Nanobody variants against a bacterial plasmid-related protein

The target is a plasmid-related protein from bacteria, possibly a single domain of it, with this sequence: MSIITCDTPRCALDESAWRALCETAAAQAMKGCGLSHDYYVERFSSAIDTQLGRLPESQRAQALQIAQKWDYATPAARQEAQDWNAENGYCSHGIELGYCPAGCDSY

The binder is a 120-residue nanobody that starts from this sequence: QLQLVESGGGLVQAGGSMRLSCAASGTSTIDMMGWHRQAPGKQRELVARILKEVTDDDDSVKGRFTISRDNTKNTVYLQMNSLKVEDTAVYYCAAEARREDHPYRKRLYWGQGTQVTVSS

This is the structural model for those sequences.
């Protein structure tokens, strides 16, 4: 249950803290992804989704816009990409099944 | 659609430094770029990667190699310091780039390689 928890301007996103959080999440997402942008985006965006859920709703649009600097993609966009990969013989890293250096199974 | 051209390789003394460059040209949108190396008799291994401003270098070269990019030139650099004889290899620039015909379809592009030889 929420009462008025913030108003403009007192409800402003702490942009410096948010950017630092994004940088940390991006660095973590880079580990182990090879050169796969799809794998990076899934890991980064999943971490950001968790953090967006902890922000007041009034701050989320700006936080999401800032996260796009690190290639944030929404759950719907990531699902659409994964559905395409699955239907066309590509792994979750965006590489053709059987040829992914990470040794991917489907999913 | 995308061409990658490495430069900057050559002969260097152990303990020395060298900077490799990789220039990308073409119409493909580049997402991630990196440097791999392949020594004789070994598998090609990733040594550093960059996505926009986010960088990561492999533990085998941690602290000695730095990847960077010139945002205005679509060019990526590998600064190699404190070189060791075991760093001798052919260094390849690689990029994952989007194909123009589909937003999810990606291709891995490789440069021709540049030889780095570290002498003792």
């Amino acid at each position: 249950m929420s009462i008025i928890t913030c108003d403009t301007p007192r409800c402003a996103l702490d942009e410096s803290a948010w950017r630092a959080l994004c940088e940390t999440a991006a660095a973590q997402a880079m580990k182990g992804c090879g050169l796969s942008h799809d794998y990076y985006v899934e890991r980064f965006s999943s971490a950001i989704d968790t953090q967006l859920g902890r922000l007041p709703e009034s701050q989320r649009a700006q936080a999401l816009q800032i996260a796009q600097k690190w290639d944030y993609a929404t759950p719907a966009a990531r699902q659409e990409a994964q559905d395409w990969n699955a239907e066309n013989g590509y792994c979750s890293h965006g590489i053709e099944l059987g040829y992914c250096p990470a040794g991917c199974d489907s999913y | 659609q995308l061409q990658l051209v490495e430069s900057g390789g050559g002969l260097v003394q152990a303990g020395g430094s060298m900077r490799l460059s990789c220039a990308a040209s073409g119409t493909s949108t580049i997402d991630m770029m990196g440097w791999h190396r392949q020594a004789p008799g070994k598998q090609r291994e990733l040594v550093a990667r960059i996505l926009k401003e986010v960088t990561d270098d492999d533990d085998s070269v941690k602290g000695r190699f730095t990847i960077s990019r010139d945002n205005t030139k679509n060019t990526v650099y590998l600064q190699m310091n404190s070189l060791k004889v075991e760093d001798t290899a052919v260094y390849y620039c690689a990029a994952e780039a989007r194909r123009e015909d589909h937003p999810y379809r990606k291709r891995l592009y490789w440069g021709q390689g540049t030889q780095v030889t570290v002498s003792s």

The site includes the target's K31 to S36 loop, flanked by helical residues M30, H37, D38 and Y40. It extends to K69 and D71, a helical patch of E80, A81 and W84, and loop residues between Y90 and P101. Numbering is sequential along each chain, with no antibody scheme. All structures and binding outcomes here are computed predictions, not measurements. Each variant is built on, and compared with, the best design so far, called the parent sequence.

Does L108A disrupt the binder's association with the target? Yes, association is predicted to be disrupted. In the parent sequence, L108 of CDR3 rests against the target's L35, whereas the alanine variant cannot be placed reliably on the target. Trimming leucine to a methyl group probably removes useful hydrophobic contact, so L108 stays.

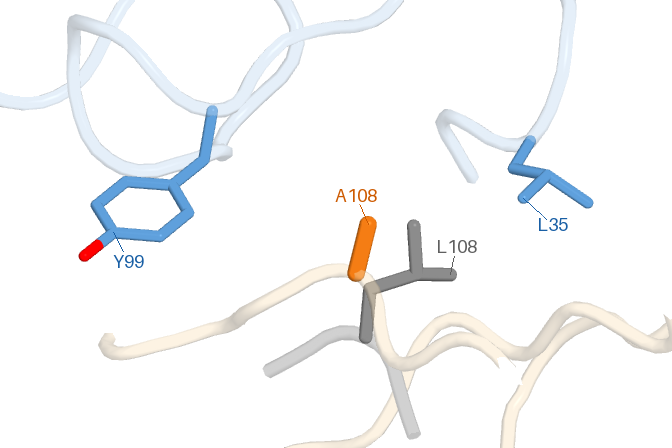
L108A beside target L35 and Y99, with the old side chain in gray, the new one in orange and target residues in blue. Here and below, any dashes link polar atoms that lie close in one sampled model; the text follows the consensus of the predictions, so the two can differ.

Categorise M32L+Y104H: affinity-enhancing, affinity-reducing or affinity-neutral. The prediction is affinity-reducing. M32 in CDR1 lies against target M30, C33 and L35, while Y104 in CDR3 hydrogen-bonds to target E80 and touches A81 and W84. The variant has no dependable modelled arrangement. Branched leucine may fit less easily than flexible methionine, or histidine may lack tyrosine's reach, but the effects cannot be separated. Neither substitution is kept.

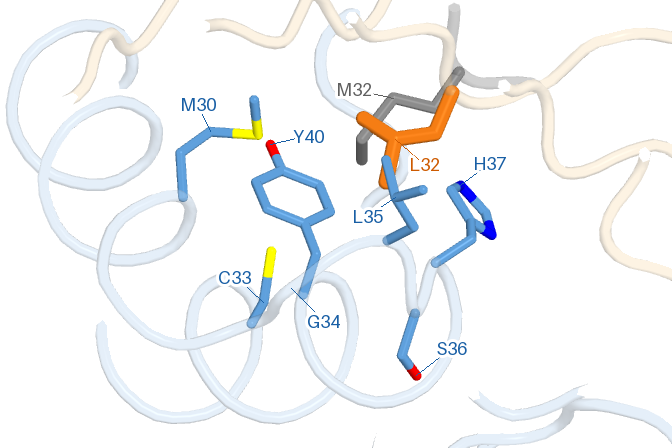
M32L with nearby target residues, including M30, C33, L35 and H37.

Would the E53R+H102F variant bind the target more weakly than the parent sequence, or more strongly? More weakly, the prediction suggests. E53 in CDR2 has no persistent target contact, and H102 in CDR3 leans on target W84. How the variant would sit is uncertain, so the contacts cannot say whether the charge reversal, the loss of histidine's polar ring or both are responsible. The pair is dropped.

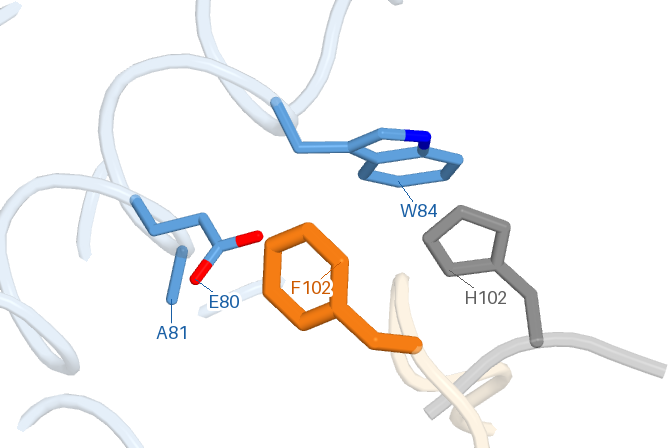
H102F, with the variant laid onto the parent's pose, near target E80, A81 and W84.

Predict the effect of V54T on complex formation with the target. It is expected to leave complex formation essentially unaffected. This CDR2 residue touches target A26 and M30 as either valine or threonine. The side chains have nearly the same branched shape, which probably explains why a hydroxyl can stand in for a methyl group. The parent sequence keeps V54.

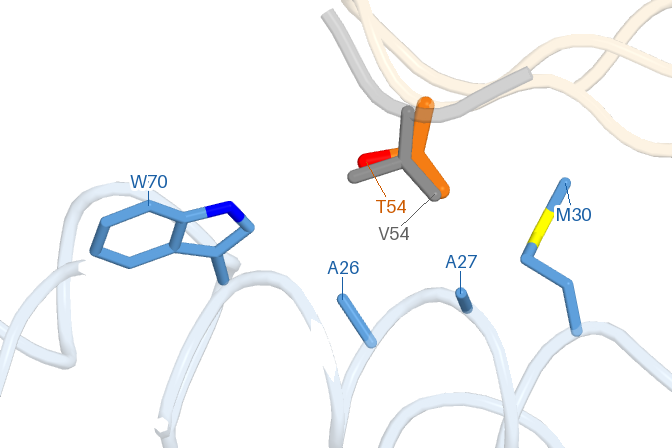
V54T beside target A26, A27, M30 and W70.

Should the A95V variant be considered a downgrade from the parent sequence? No, it is predicted to be essentially a lateral move. A95 in CDR3 only grazes target L35, and valine makes no lasting target contact. Framework L46 also loses touch with target G34. The added hydrophobic bulk seems to find nothing on the target to cover, and A95 remains.

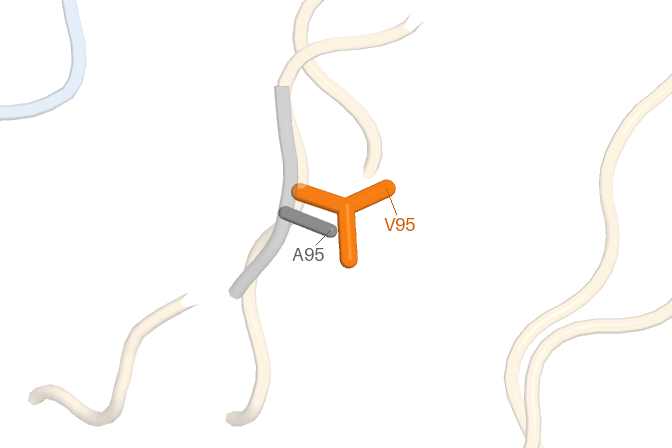
A95V, with no target residue close enough to be drawn.

Does K52V disrupt association with the target? Yes, the modelled association is disrupted. K52 in CDR2 forms a salt bridge with target D71 and a hydrogen bond to the backbone of target K69. Short, nonpolar valine has a side chain capable of neither, and the variant finds no convincing placement. Losing these polar links is the likely cause, so lysine is retained.

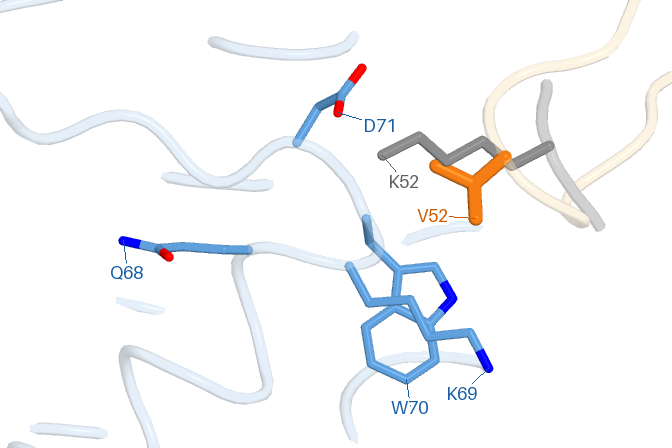
K52V near target Q68, K69, W70 and D71.

Is D31L affinity-enhancing, affinity-reducing or affinity-neutral? It is computed to be affinity-enhancing. Position 31 in CDR1 lies against target H37 before and after the substitution. Leucine plausibly offers the ring a better nonpolar surface and avoids the cost of partly shielding a carboxylate from water. Elsewhere, binder D56 gains contact with target M30, while binder L51 loses contact with H37. D31L joins the parent sequence.

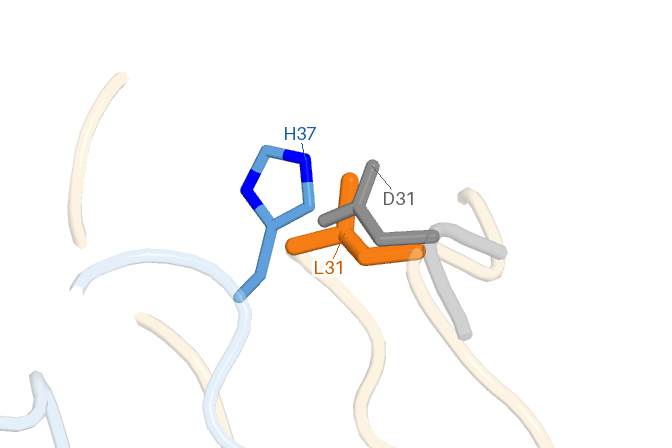
D31L next to target H37.

Would the R49Q+T55V variant bind more weakly than this new parent sequence, or more strongly? More strongly, by prediction. In CDR2, R49 lies against target M30 and G34 and hydrogen-bonds to their backbones. Glutamine keeps the G34 bond and the contact with M30. T55 has no consistent partner, whereas valine just brushes M30. Binder W110 also gains contact with target L35, while binder M32 and L46 lose target Y40 and G34, respectively. A neutral amide may suit this partly hydrophobic surface better than arginine does, but neither substitution can be credited alone. Both are carried forward.

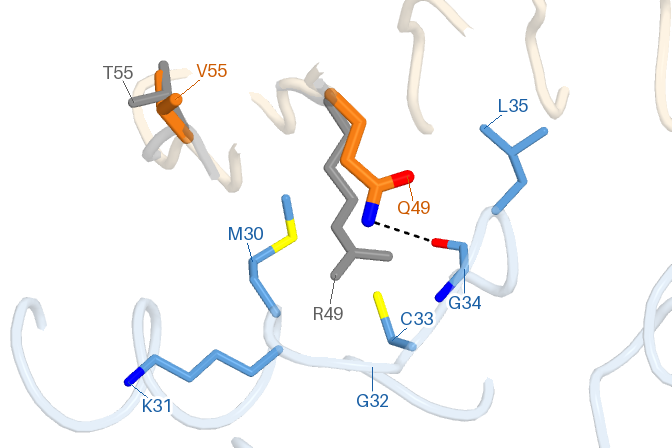
R49Q+T55V along the target stretch from M30 to L35.

What does E96I+Y104M do to complex formation? It is predicted to leave it about the same. In CDR3, the binder's E96 touches target L35 and S36 and hydrogen-bonds to the backbone of H37, while isoleucine keeps only the L35 contact. Methionine at 104 covers target E80, A81 and W84 as tyrosine does, and binder L108 loses target I95. Shedding a charge may offset the lost contacts, although the pairing obscures each substitution's effect. Neither is adopted.

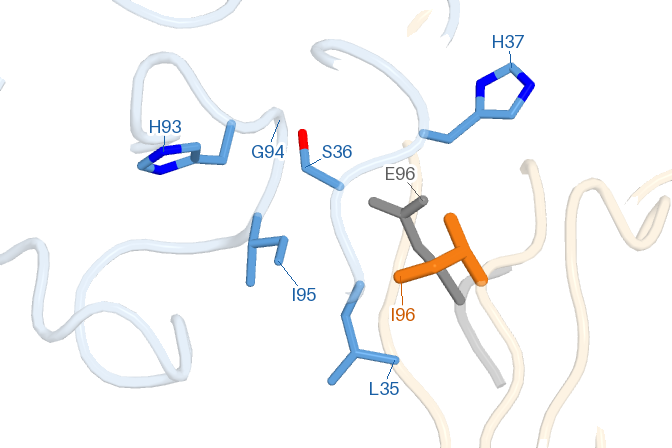
E96I in the binder, with target L35 to H37 and H93 to I95.

We would like to know whether K106W is a downgrade from the parent sequence. Yes, it is predicted to be a large one. K106 in CDR3 makes a salt bridge with target D38 and rests against G94. Tryptophan only skims target H37, D38 and G94. Binder Q49 also shifts its hydrogen bond from the backbone of target G34 to that of M30, and binder L108 loses target I95. The bulky ring apparently gives up a charge pair without finding a snug fit in return. K106 stays.

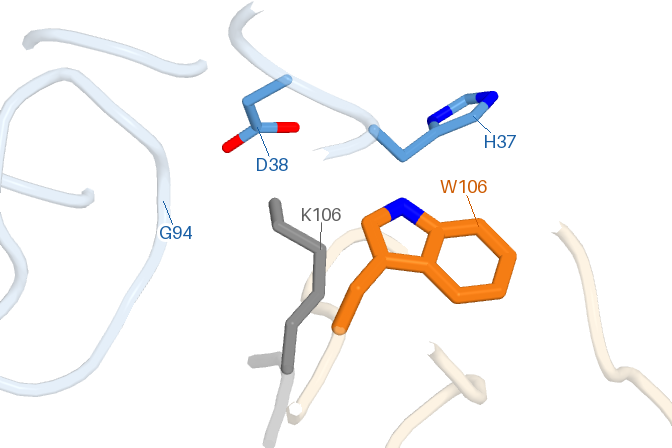
K106W beside target H37, D38 and G94.

Does L108I disrupt the binder's association with the target? No, association is expected to be largely unaffected. The CDR3 leucine now reaches target L35, I95 and P101. Isoleucine holds on to L35 and I95, though binder W110 loses its contact with L35. Taken with L108A, this suggests that hydrophobic bulk matters more here than exact branching. The parent sequence is unchanged.

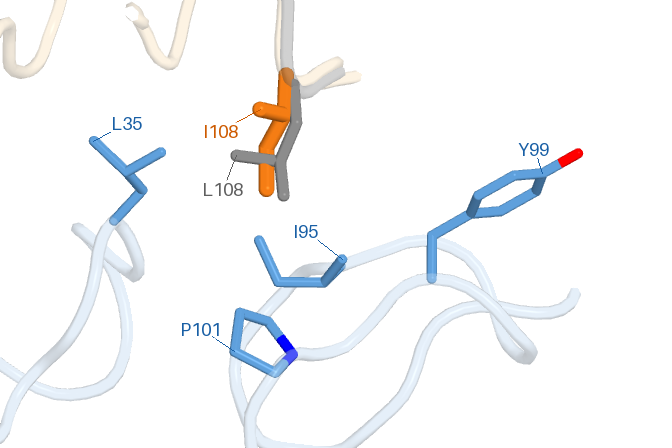
L108I among target L35, I95, Y99 and P101.

Categorise L51T+Y104F: does it enhance affinity, reduce it or do neither? It is modelled as affinity-neutral. Threonine at 51 in CDR2 preserves leucine's contacts with target M30 and Y40, and phenylalanine at 104 in CDR3 still meets target E80, A81 and W84. Binder A94 picks up target L35 as binder M32 loses C33. The tyrosine hydroxyl therefore looks dispensable, at least in this combination. Neither substitution is carried forward.

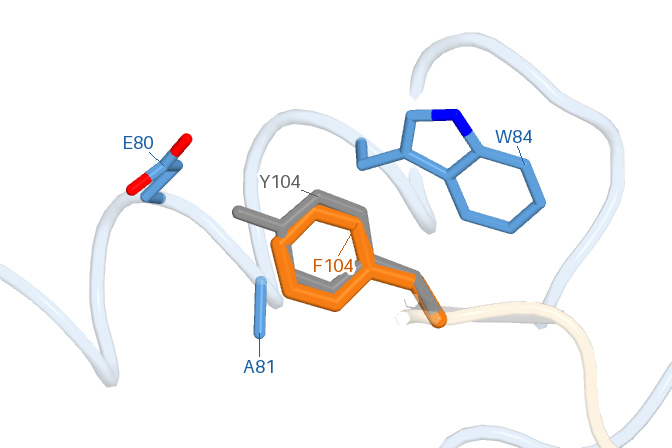
Y104F against target E80, A81 and W84.

Would the E96N variant bind more weakly than the parent sequence, or more strongly? Stronger binding is expected. The binder's CDR3 glutamate touches target L35 and S36 and bonds to the backbone of H37, whereas asparagine hydrogen-bonds to the backbone of L35. Binder M32 trades target C33 for H37, and binder A94 gains L35. Since the variant containing E96I was merely level, the benefit may come from being short and neutral while still able to bond to the loop. E96N enters the parent sequence.

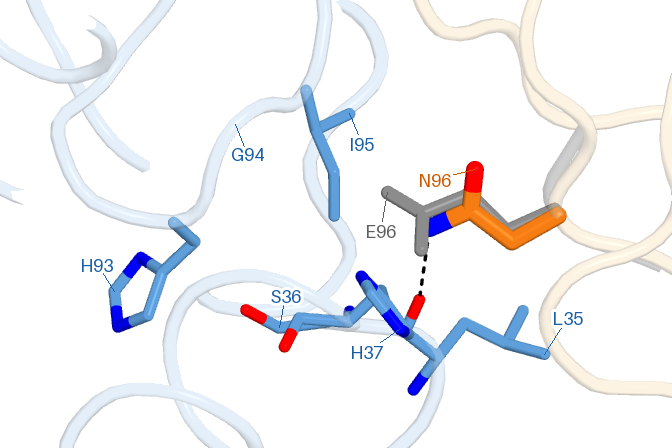
E96N in the binder, near target L35, S36, H37 and H93 to I95.

Predict how R105A affects complex formation. The computed effect is little or none. Both arginine and alanine at this CDR3 position touch target W84, so the long charged side chain seems unnecessary. Binder R99 gains a hydrogen bond to target Y90 and a salt bridge with the target's E96, while binder M32 loses target L35, so compensation may also play a part. R105 is retained.

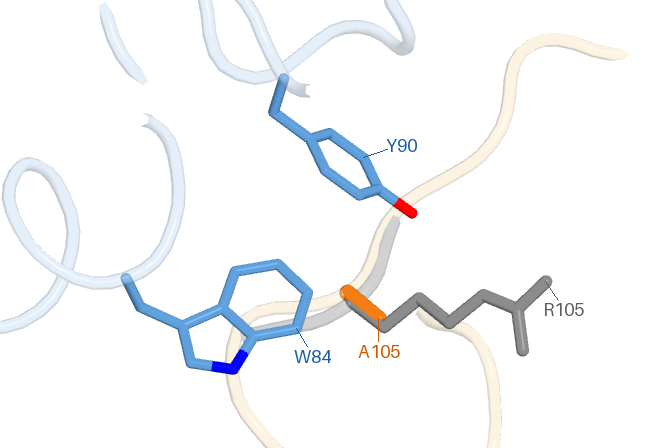
R105A beside target W84 and Y90.

Should M32W count as a downgrade from the parent sequence? Yes, a severe downgrade is predicted. The CDR1 methionine nestles against target M30, L35 and H37. Tryptophan keeps M30 and H37 and reaches Y40, but loses L35. Binder A94 also loses L35, and binder L108 loses target I95. A large rigid ring probably crowds this spot and unsettles the surrounding interface, so M32 stays.

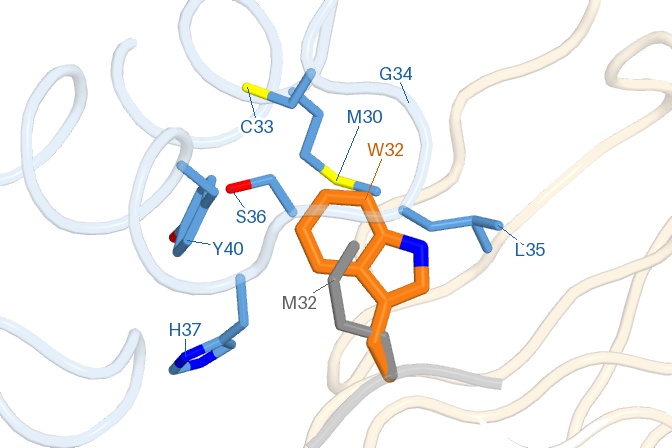
M32W with surrounding target residues, including M30, L35, H37 and Y40.

Does I50V disrupt association with the target? No, predicted association is about the same. Isoleucine and valine at this CDR2 position each make only glancing contact with target M30, so shortening the side chain probably takes little from the interface. I50 is kept.

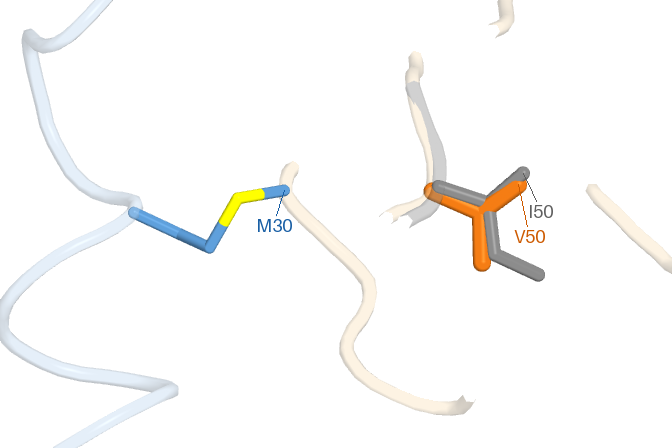
I50V near target M30.

The best design overall carries D31L+R49Q+T55V+E96N. It is predicted to be far better than the starting nanobody, and its interface is modelled with confidence. Its sequence is: QLQLVESGGGLVQAGGSMRLSCAASGTSTILMMGWHRQAPGKQRELVAQILKEVVDDDDSVKGRFTISRDNTKNTVYLQMNSLKVEDTAVYYCAANARREDHPYRKRLYWGQGTQVTVSS

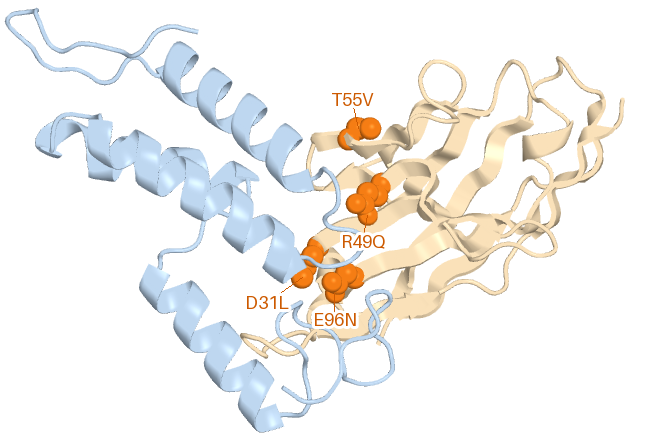
The whole final complex, with the target in pale blue, the binder in pale orange and side chains that differ from the start as orange spheres.

Against this target, the predictions favor a largely nonpolar cover over M30, L35 and H37. Binder M32 reaches across this patch, with L31 on H37, L51 and V54 on M30, and H36, A94, L108 and W110 around L35. They also favor neutral amides that hydrogen-bond to the target's loop backbone: asparagine at binder position 96 and glutamine at 49, the latter tested only alongside V55. Binder lysines at 52 and 106 are preferred opposite target D71 and D38, and the final model also pairs binder R107 with the target's E96.

Binder H102, Y104 and R105 cover target W84, where methionine or phenylalanine at 104 appears tolerated in the combinations tried, as does alanine at 105. The predictions argue against swapping either lysine for a nonpolar residue, shrinking position 108 to alanine, and above all placing tryptophan at 32 or 106.